Biochemist: The target is a DUF4194 domain-containing protein: MNPDERAVATSAIRLMQGVVYQESDAWEDLLRHRGAVRDHFAVIGLDVVIDDDEGYAYLRTTEPQDGDEPLPRVIRRRALTYADSLVLVLLRKRMVEFESAGDQGQLVLTQDEIIEMIRLFLAHSTDEARVLKQVDTSINRLVSMGFLRQLRGRRDTWEVRRILKAYVDGQTLSDFSAKLAEYADGGADDE

The starting design is a 63-residue minibinder: ELIFFIKAALDYILFLMESKKKGKLSKKSFEKHLKKLRKKYNLDDDEVEAIREDYEDFIEFLQ

In silico complex, binder last:
């Protein structure tokens, strides 16, 4: 296997393993060989999505063209619980706030900070205790999905990964945030 | 793909929050909404069952 063939194969393997971030040692080879890497994945119905502005790349299921029958899905859709979905959206909202404040580096949250974000939206509910109990489980699932990463040497501290932007887009976040704000305020329904 | 499923999950969450706030959450109203979610987001049987299981867990907590 010559060096170019090895670089293409390595890039493809890294994408199968997960998100390739621009800080990764795989980034430059992926960009250099992206045509060949895209050709490889196109056969099995996968697009290579490269976002230069946000600095990440990942695999996405190709949309069928013009009434074509869809291929069997290589990437499984994952079930999200109520708690998973709430945490994920609130993390995305916090990411916007972090960036708007001009803060540099990684968004890092403790478990207590994640719980506090959720408490605001549960203050008007008798199910708060059960949802908070589920937050630990949800954090573990979000780590396995690649949205959170535990910081080395620190317990109960998590980095919010940039790939979250690809999964909760700005319009979806904006629409949902307006509804969350109405809910949290206790509502225009009060007299 | 995950983005598509997330929109369905968010729609479901909004339904739960609004229905609970208005005191109108019931198994019947949930199943009606679930039918709408299935059609709107083209959910498969596994995805529909996952939402139903989550709903049953949520309701058990309320009791």
């Amino acid at each position: 296997m010559n060096p170019d063939e090895r670089a293409v194969a390595t890039s493809a393997i890294r994408l199968m393993q997960g998100v390739v971030y621009q800080e990764s040692d795989a980034w430059e080879d992926l960009l250099r060989h992206r045509g060949a890497v895209r050709d490889h994945f196109a056969v099995i119905g996968l697009d290579v999505v490269i976002d230069d502005d946000e600095g990440y790349a990942y695999l996405r299921t190709t949309e069928p063209q013009d009434g074509d029958e869809p291929l069997p899905r290589v990437i499984r859709r994952r079930a999200l619980t109520y708690a998973d979905s709430l945490v994920l959206v609130l993390l995305r909202k916090r990411m916007v706030e972090f960036e708007s404040a001009g803060d540099q580096g990684q968004l890092v949250l403790t478990q207590d900070e994640i719980i506090e974000m959720i408490r605001l939206f549960l203050a008007h509910s008798t199910d708060e205790a059960r949802v908070l109990k589920q937050v630990d489980t949800s954090i573990n699932r979000l780590v396995s999905m690649g949205f959170l990463r535990q910081l080395r040497g620190r317990r109960d501290t998590w980095e919010v990964r940039r790939i979250l932007k690809a999964y909760v887009d700005g319009q979806t976040l904006s629409d949902f945030s307006a509804k969350l704000a109405e809910y949290a305020d206790g509502g225009a329904d009060d007299e | 793909e995950l983005i598509f499923f997330i929109k369905a999950a968010l729609d479901y969450i909004l339904f739960l929050m609004e229905s609970k706030k208005k005191g109108k959450l019931s198994k019947k109203s949930f199943e009606k909404h679930l039918k709408k979610l299935r059609k709107k987001y083209n959910l498969d049987d596994d995805e529909v069952e996952a939402i139903r299981e989550d709903y049953e867990d949520f309701i058990e907590f309320l009791q």

Where do they meet?

Structural biologist: The binder's first helix lies across a largely hydrophobic surface that includes target Y82, Y167, F176 and Y183. Beside it runs an arginine-rich target loop, from R73 to T81, which the binder's third helix also reaches. All structures and binding effects here are computed, not measured.

Biochemist: Binder L10 rests on target V89 and F176, and binder E47 forms a salt bridge with target R77. Do L10I and E47K make the binder stick better?

Structural biologist: No, predicted binding is worse, so the starting design remains the template, the design we build on. No reliable pose emerges. Lysine may be repelled by target R77, but its effect can't be separated from that of L10I.

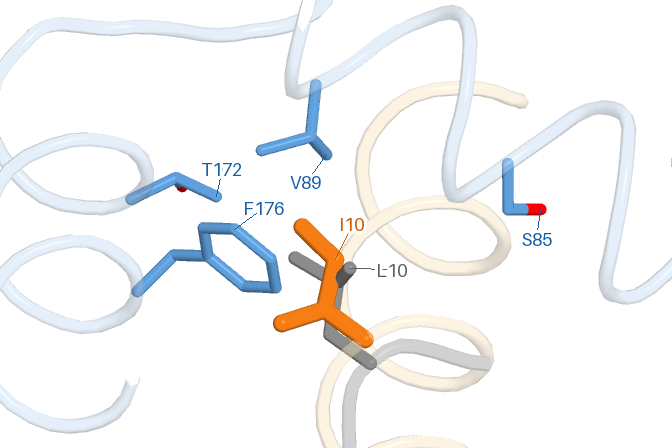
L10I near target V89 and F176, with the old side chain gray, the new one orange and target residues blue. These views use one predicted model apiece and draw its polar contacts as dashes; the text goes by what most predictions agree on, which may be fewer bonds.

Biochemist: Binder F5 lies against target R78, A79 and L80, while binder A50 just grazes A79. Are F5L and A50F tolerated without loss of affinity?

Structural biologist: Yes, predicted affinity is about unchanged, and the template stays. L5 touches target R77 and R78, while F50 covers target A79, L80 and T81, perhaps replacing what the other ring supplied.

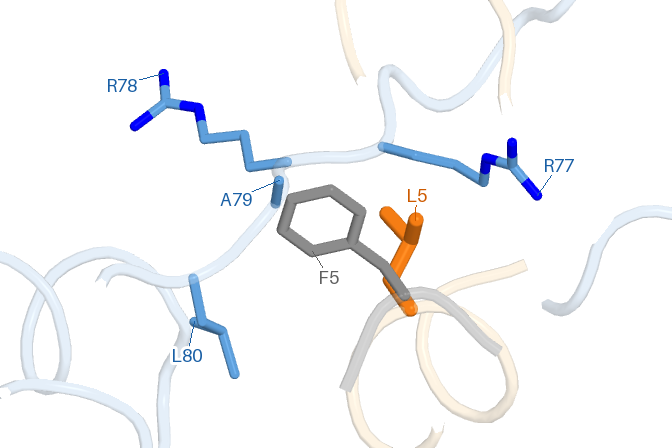
F5L beside target R77, R78, A79 and L80.

Biochemist: Next come F5I, A9S, I13F and M17I. F5 sits on that loop, A9 brushes target S85, I13 meets target Y82, S85 and F176, and M17 meets target L180 and Y183. What is the prediction for complex formation?

Structural biologist: It is predicted to be favoured, and all four changes enter the template. I5 touches target R77 and A79, S9 hydrogen-bonds to the backbone of target L80, F13 adds target L86 and L180, and I17 keeps target Y183. Fuller hydrophobic packing and the new hydrogen bond may both help, though no change is isolated.

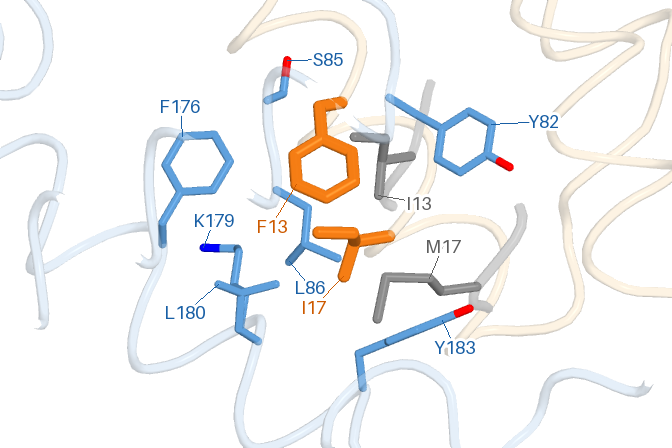
I13F and M17I among target Y82, L86, F176, L180 and Y183.

Biochemist: Binder S9 now bonds to target L80, while binder E60 has no lasting contact. Do S9K and E60D improve binding?

Structural biologist: No, predicted binding is far worse. K9 keeps the hydrogen bond, but the binder shifts, separating its I5, I6 and F13 from target A79, F147 and S85, respectively. Lysine is probably too long for this spot.

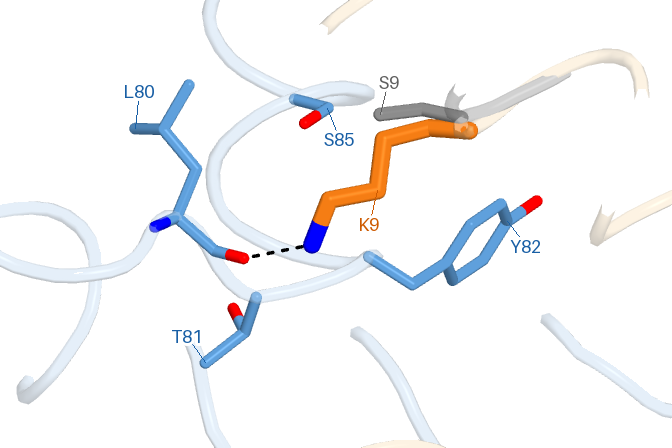
S9K near target L80, Y82 and S85, with the old binder laid onto the new pose.

Biochemist: Binder L2 touches target M145, D44 pairs with target R73, F61 leans on target R130, and K20 has no steady partner. Are L2I, K20L, D44L and F61N tolerated?

Structural biologist: No, affinity is predicted to fall. I2 moves to target Y167, L44 touches R73 without the salt bridge, N61 stays against R130, and L20 remains free. Losing a charge pair and an aromatic ring could each contribute.

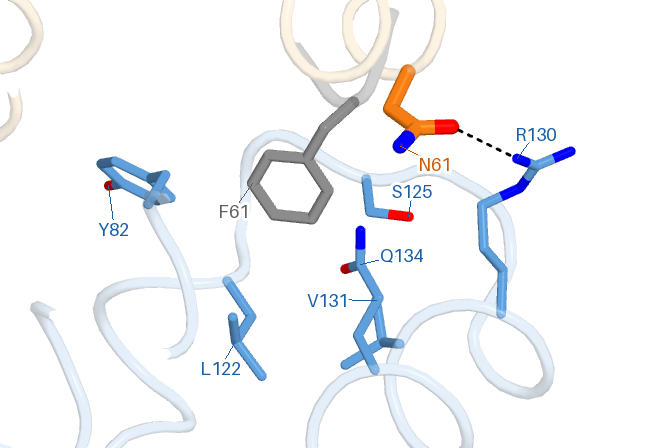
F61N near target Y82, L122 and R130.

Biochemist: Binder I3 touches target Y167. In the third helix, D54 contacts target T81 and Y82, bonding to the latter's backbone, while F58 meets Y82 and F61 meets target R130. How do I3W, D54L, F58G and F61T affect complex formation?

Structural biologist: It is predicted to be disfavoured. W3 still meets Y167 and binder T61 reaches Y82, but G58 loses contact, and L54 lies along target A79 to T81 without the hydrogen bond. That loss may matter, as may glycine's tendency to loosen a helix.

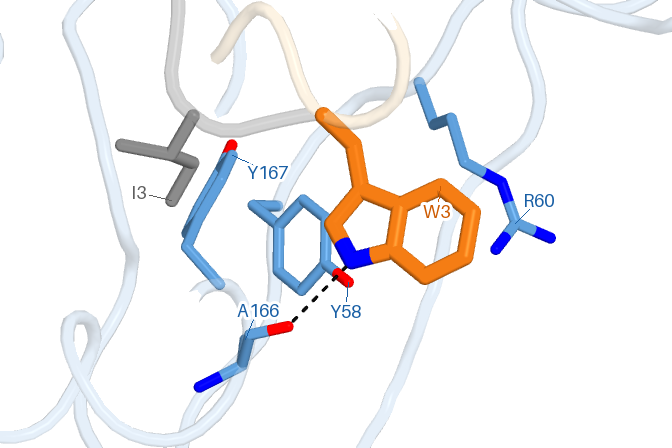
I3W near target Y58, R60 and Y167, with the old binder laid onto the new pose.

Biochemist: Binder F4 rests on target R77, and binder L62 has no stable contact. Do F4M and L62E make it stick better?

Structural biologist: No, predicted binding stays roughly where it was, so neither is kept. M4 lets go of the target, and E62 sits near the like charge of target D127. Neither position seems decisive in this template.

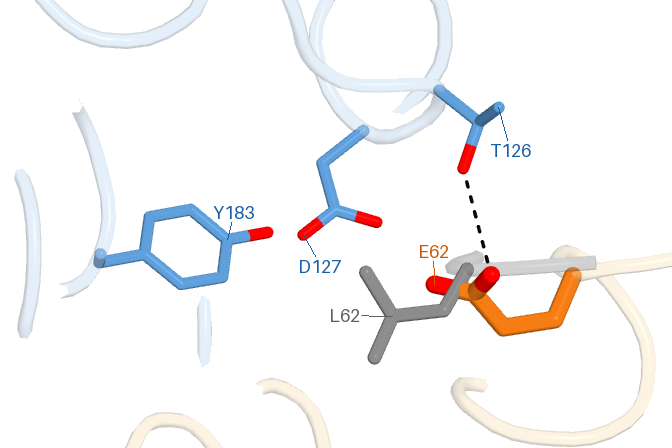
L62E near target T126, D127 and Y183.

Biochemist: With binder S9 bonded to target L80 and F58 against target Y82, are S9F and F58M tolerated?

Structural biologist: No, the predicted loss of affinity is large. F9 touches target A79 and L80 without the hydrogen bond, and binder I5 loses A79. M58 keeps Y82 and adds target R130. The ring may crowd the loop, although M58 could share the blame.

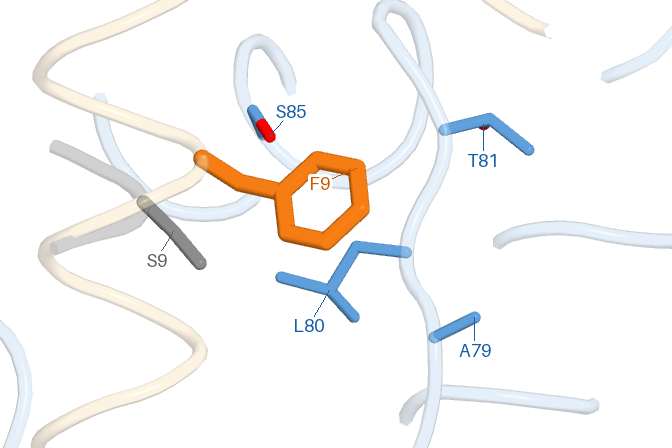
S9F beside target A79, L80, T81 and S85.

Biochemist: What is predicted for S9W with K20Y, replacing that same serine and the binder's unengaged lysine?

Structural biologist: Complex formation is predicted to be disfavoured. W9 keeps the bond to target L80 and adds target T81, Y82 and S85, while Y20 finds no partner. Yet the binder shifts, losing the same contacts as with K9. Bulk here seems to displace neighbouring side chains.

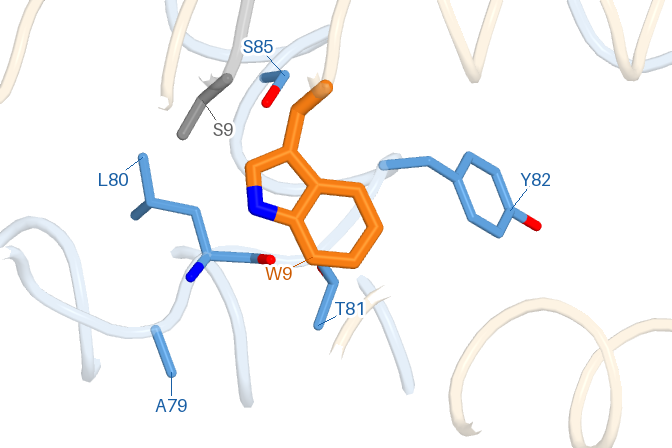
S9W among target L80, T81, Y82 and S85.

Biochemist: Binder E47 forms salt bridges with target R73 and R77. Does E47D alone improve binding?

Structural biologist: No, modelled binding is about the same, and the template keeps glutamate. The shorter D47 pairs only with R73, while binder D44 gains a bridge to target R76. Having several arginines nearby may let the charges trade partners.

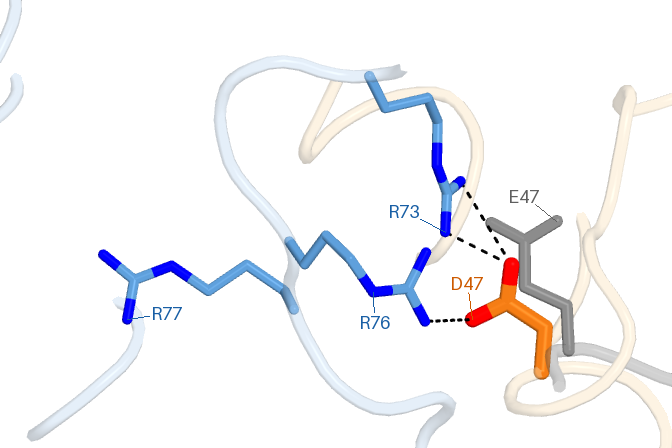
E47D beside target R73, R76 and R77.

Biochemist: Binder I17 touches target Y183, and E47 has those two bridges. Are I17M and E47W tolerated?

Structural biologist: Yes, with predicted affinity essentially unchanged, though neither is adopted. M17 touches target Y82 and Y183, and W47 trades the bridges for contact with target A79. Either those bridges are dispensable or the new packing compensates.

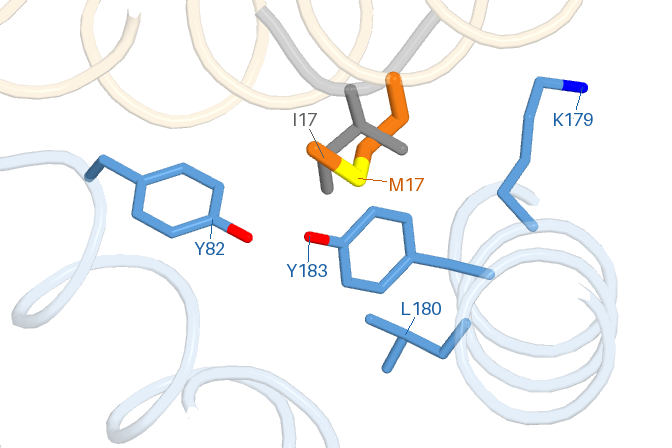
I17M near target Y82, L180 and Y183.

Biochemist: This round pairs S9I with F58M, again replacing partners of target L80 and Y82. What happens to complex formation?

Structural biologist: It is predicted to be disfavoured. The pose shifts, I9 meets target Y82 and S85 instead of bonding to L80, and M58 moves to target R130. Limited room at binder position 9 is again a plausible reason.

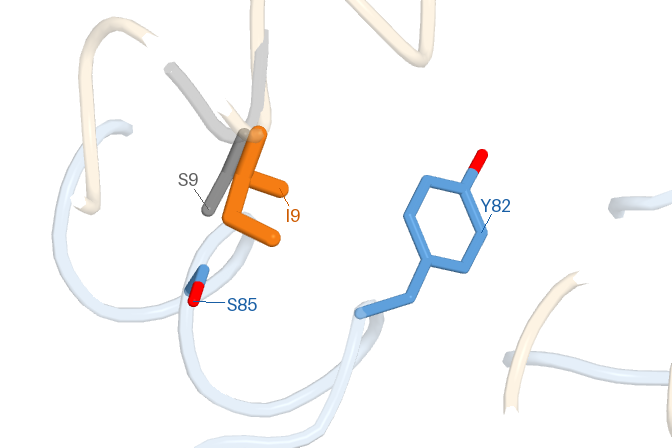
S9I near target Y82 and S85, with the old binder laid onto the new pose.

Biochemist: L2, in the binder's opening loop, touches target M145. Does L2D make it stick better?

Structural biologist: Yes, predicted binding improves greatly, and D2 joins the template. It hydrogen-bonds to target T61 and nestles against target I75 and R77, while the backbone of binder E1 gains a bond to target Y167. A short, acidic side chain probably suits this spot between a hydroxyl and a basic loop, anchoring the binder's N-terminus.

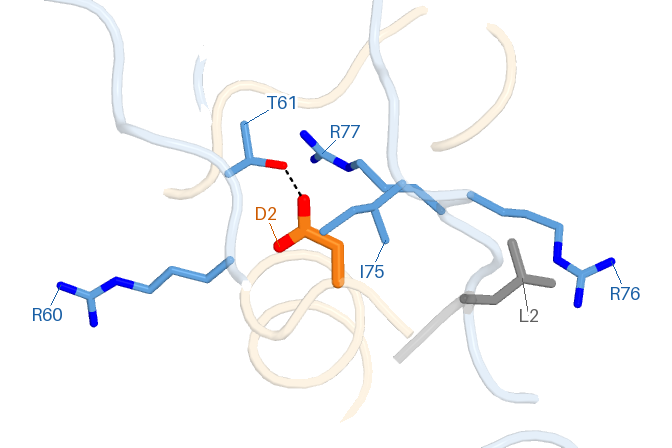
L2D near target T61, I75 and R77, with the old binder laid onto the new pose.

Biochemist: Binder E1 now contacts target M145 and Y167, and I17 touches target Y82 and F121. S9 still bonds to target L80, and E47 bridges target R73 and R77. Are E1R, S9F, I17V and E47Y tolerated?

Structural biologist: No, predicted affinity drops sharply. R1 adds hydrogen bonds to the backbone of target S144 and M145, and V17 keeps Y82. However, F9 lacks the serine's bond, Y47 touches R77 without a bridge, and binder I5 leaves the target loop. That echoes the earlier S9F round without isolating the cause.

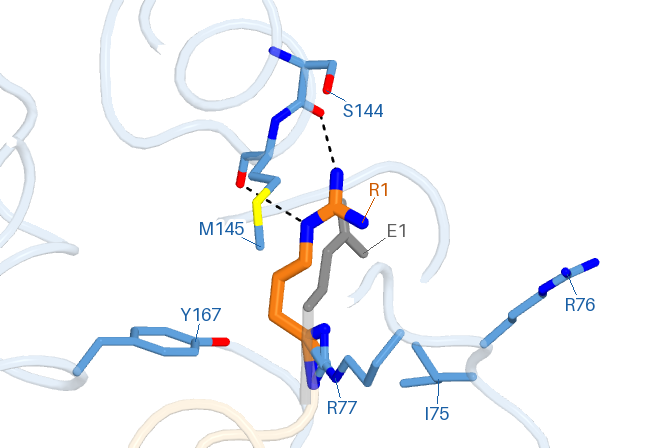
E1R near target S144, M145 and Y167.

Biochemist: Binder D2 bonds to target T61 and touches target I75 and R77. What is predicted for D2A?

Structural biologist: Complex formation is predicted to be strongly disfavoured. A2 touches target Y167 instead, and binder E1 loses its backbone bond to that residue. As a lone change, this supports the idea that aspartate organises the N-terminus.

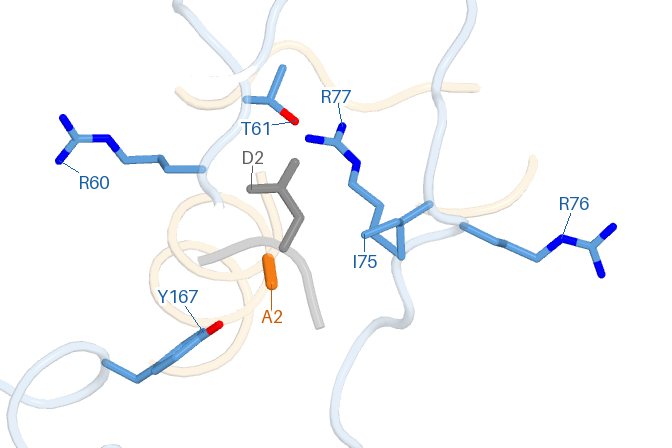
D2A near target T61, I75, R77 and Y167.

Biochemist: Binder E1 touches target M145 and bonds through its backbone to target Y167. Binder N42, in a loop, only skims target P64, R73 and R77. Do E1M and N42D improve binding?

Structural biologist: Yes, predicted binding improves, and both enter the template. M1 keeps the same contacts, while D42 makes backbone hydrogen bonds with R73 and R77. Methionine may suit its hydrophobic neighbours, and aspartate the basic loop, but their shares are unresolved.

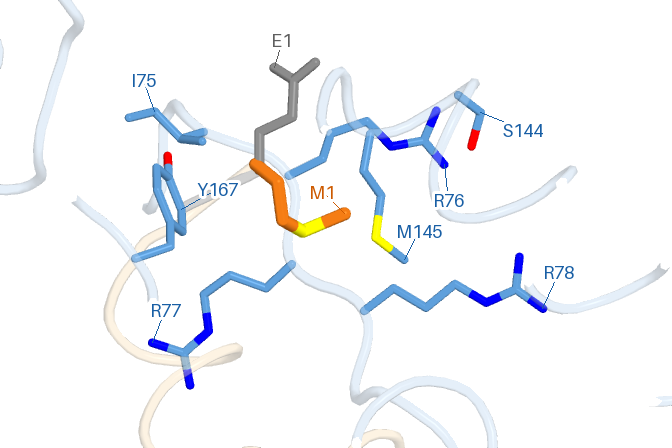
E1M near target R77, M145 and Y167.

Biochemist: Binder F4 rests on target R60 and E63, K21 touches target E182, E47 bridges target R73 and R77, and L62 grazes target Y183. Are F4K, K21I, E47D and L62V tolerated?

Structural biologist: No, a large loss of affinity is predicted. K4 pairs with E63 but sits close to the positive R77. I21 meets target K179 and Y183, D47 keeps both bridges, V62 has no steady partner, and binder I17 loses target L180. Repulsion and disturbed packing are both possible causes.

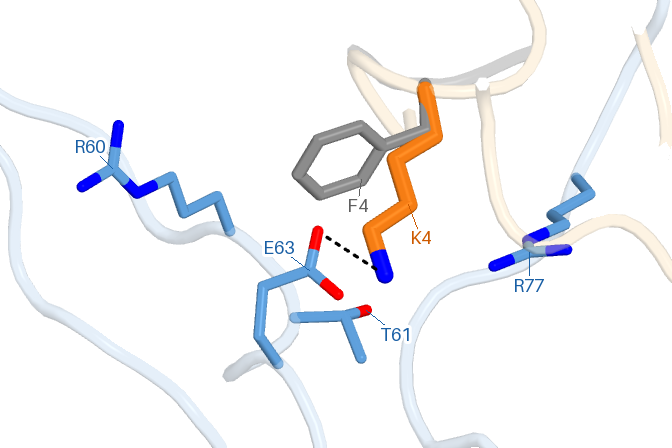
F4K near target R60, E63 and R77.

Biochemist: Which design comes out best overall?

Structural biologist: The template carrying E1M, L2D, F5I, A9S, I13F, M17I and N42D, which has a confidently modelled interface and is predicted to bind far better than the start: MDIFIIKASLDYFLFLIESKKKGKLSKKSFEKHLKKLRKKYDLDDDEVEAIREDYEDFIEFLQ

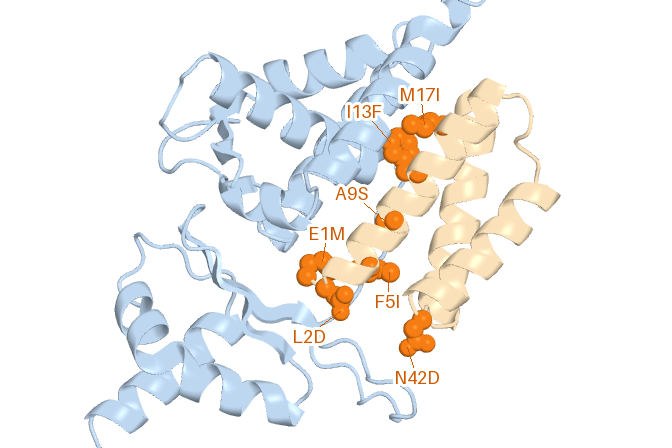
The final complex, with the target pale blue, the binder pale orange and side chains that differ from the start as orange spheres.

Biochemist: So what does this target want from a binder?

Structural biologist: The predictions most clearly favour aspartate at binder position 2, hydrogen-bonded to target T61 beside R77. They also favour a small serine at position 9, bonded to the backbone of target L80, within an otherwise hydrophobic helix face. There, binder I3 and I6 cover target Y167, I5 lies on the loop, and L10, an aromatic F13, L14 and I17 gather around target F176.

The preferred design also has methionine at position 1 and offers acidic residues at 42, 44 and 47 to the target's arginines, though 47 seems adaptable. Binder D54, F58 and F61 hold target Y82.

The predictions argue against giving up D2 and, less directly because those changes came in groups, against larger side chains at position 9, lysines near target R77, and stripping the third helix of its hydrogen bond and aromatic contacts.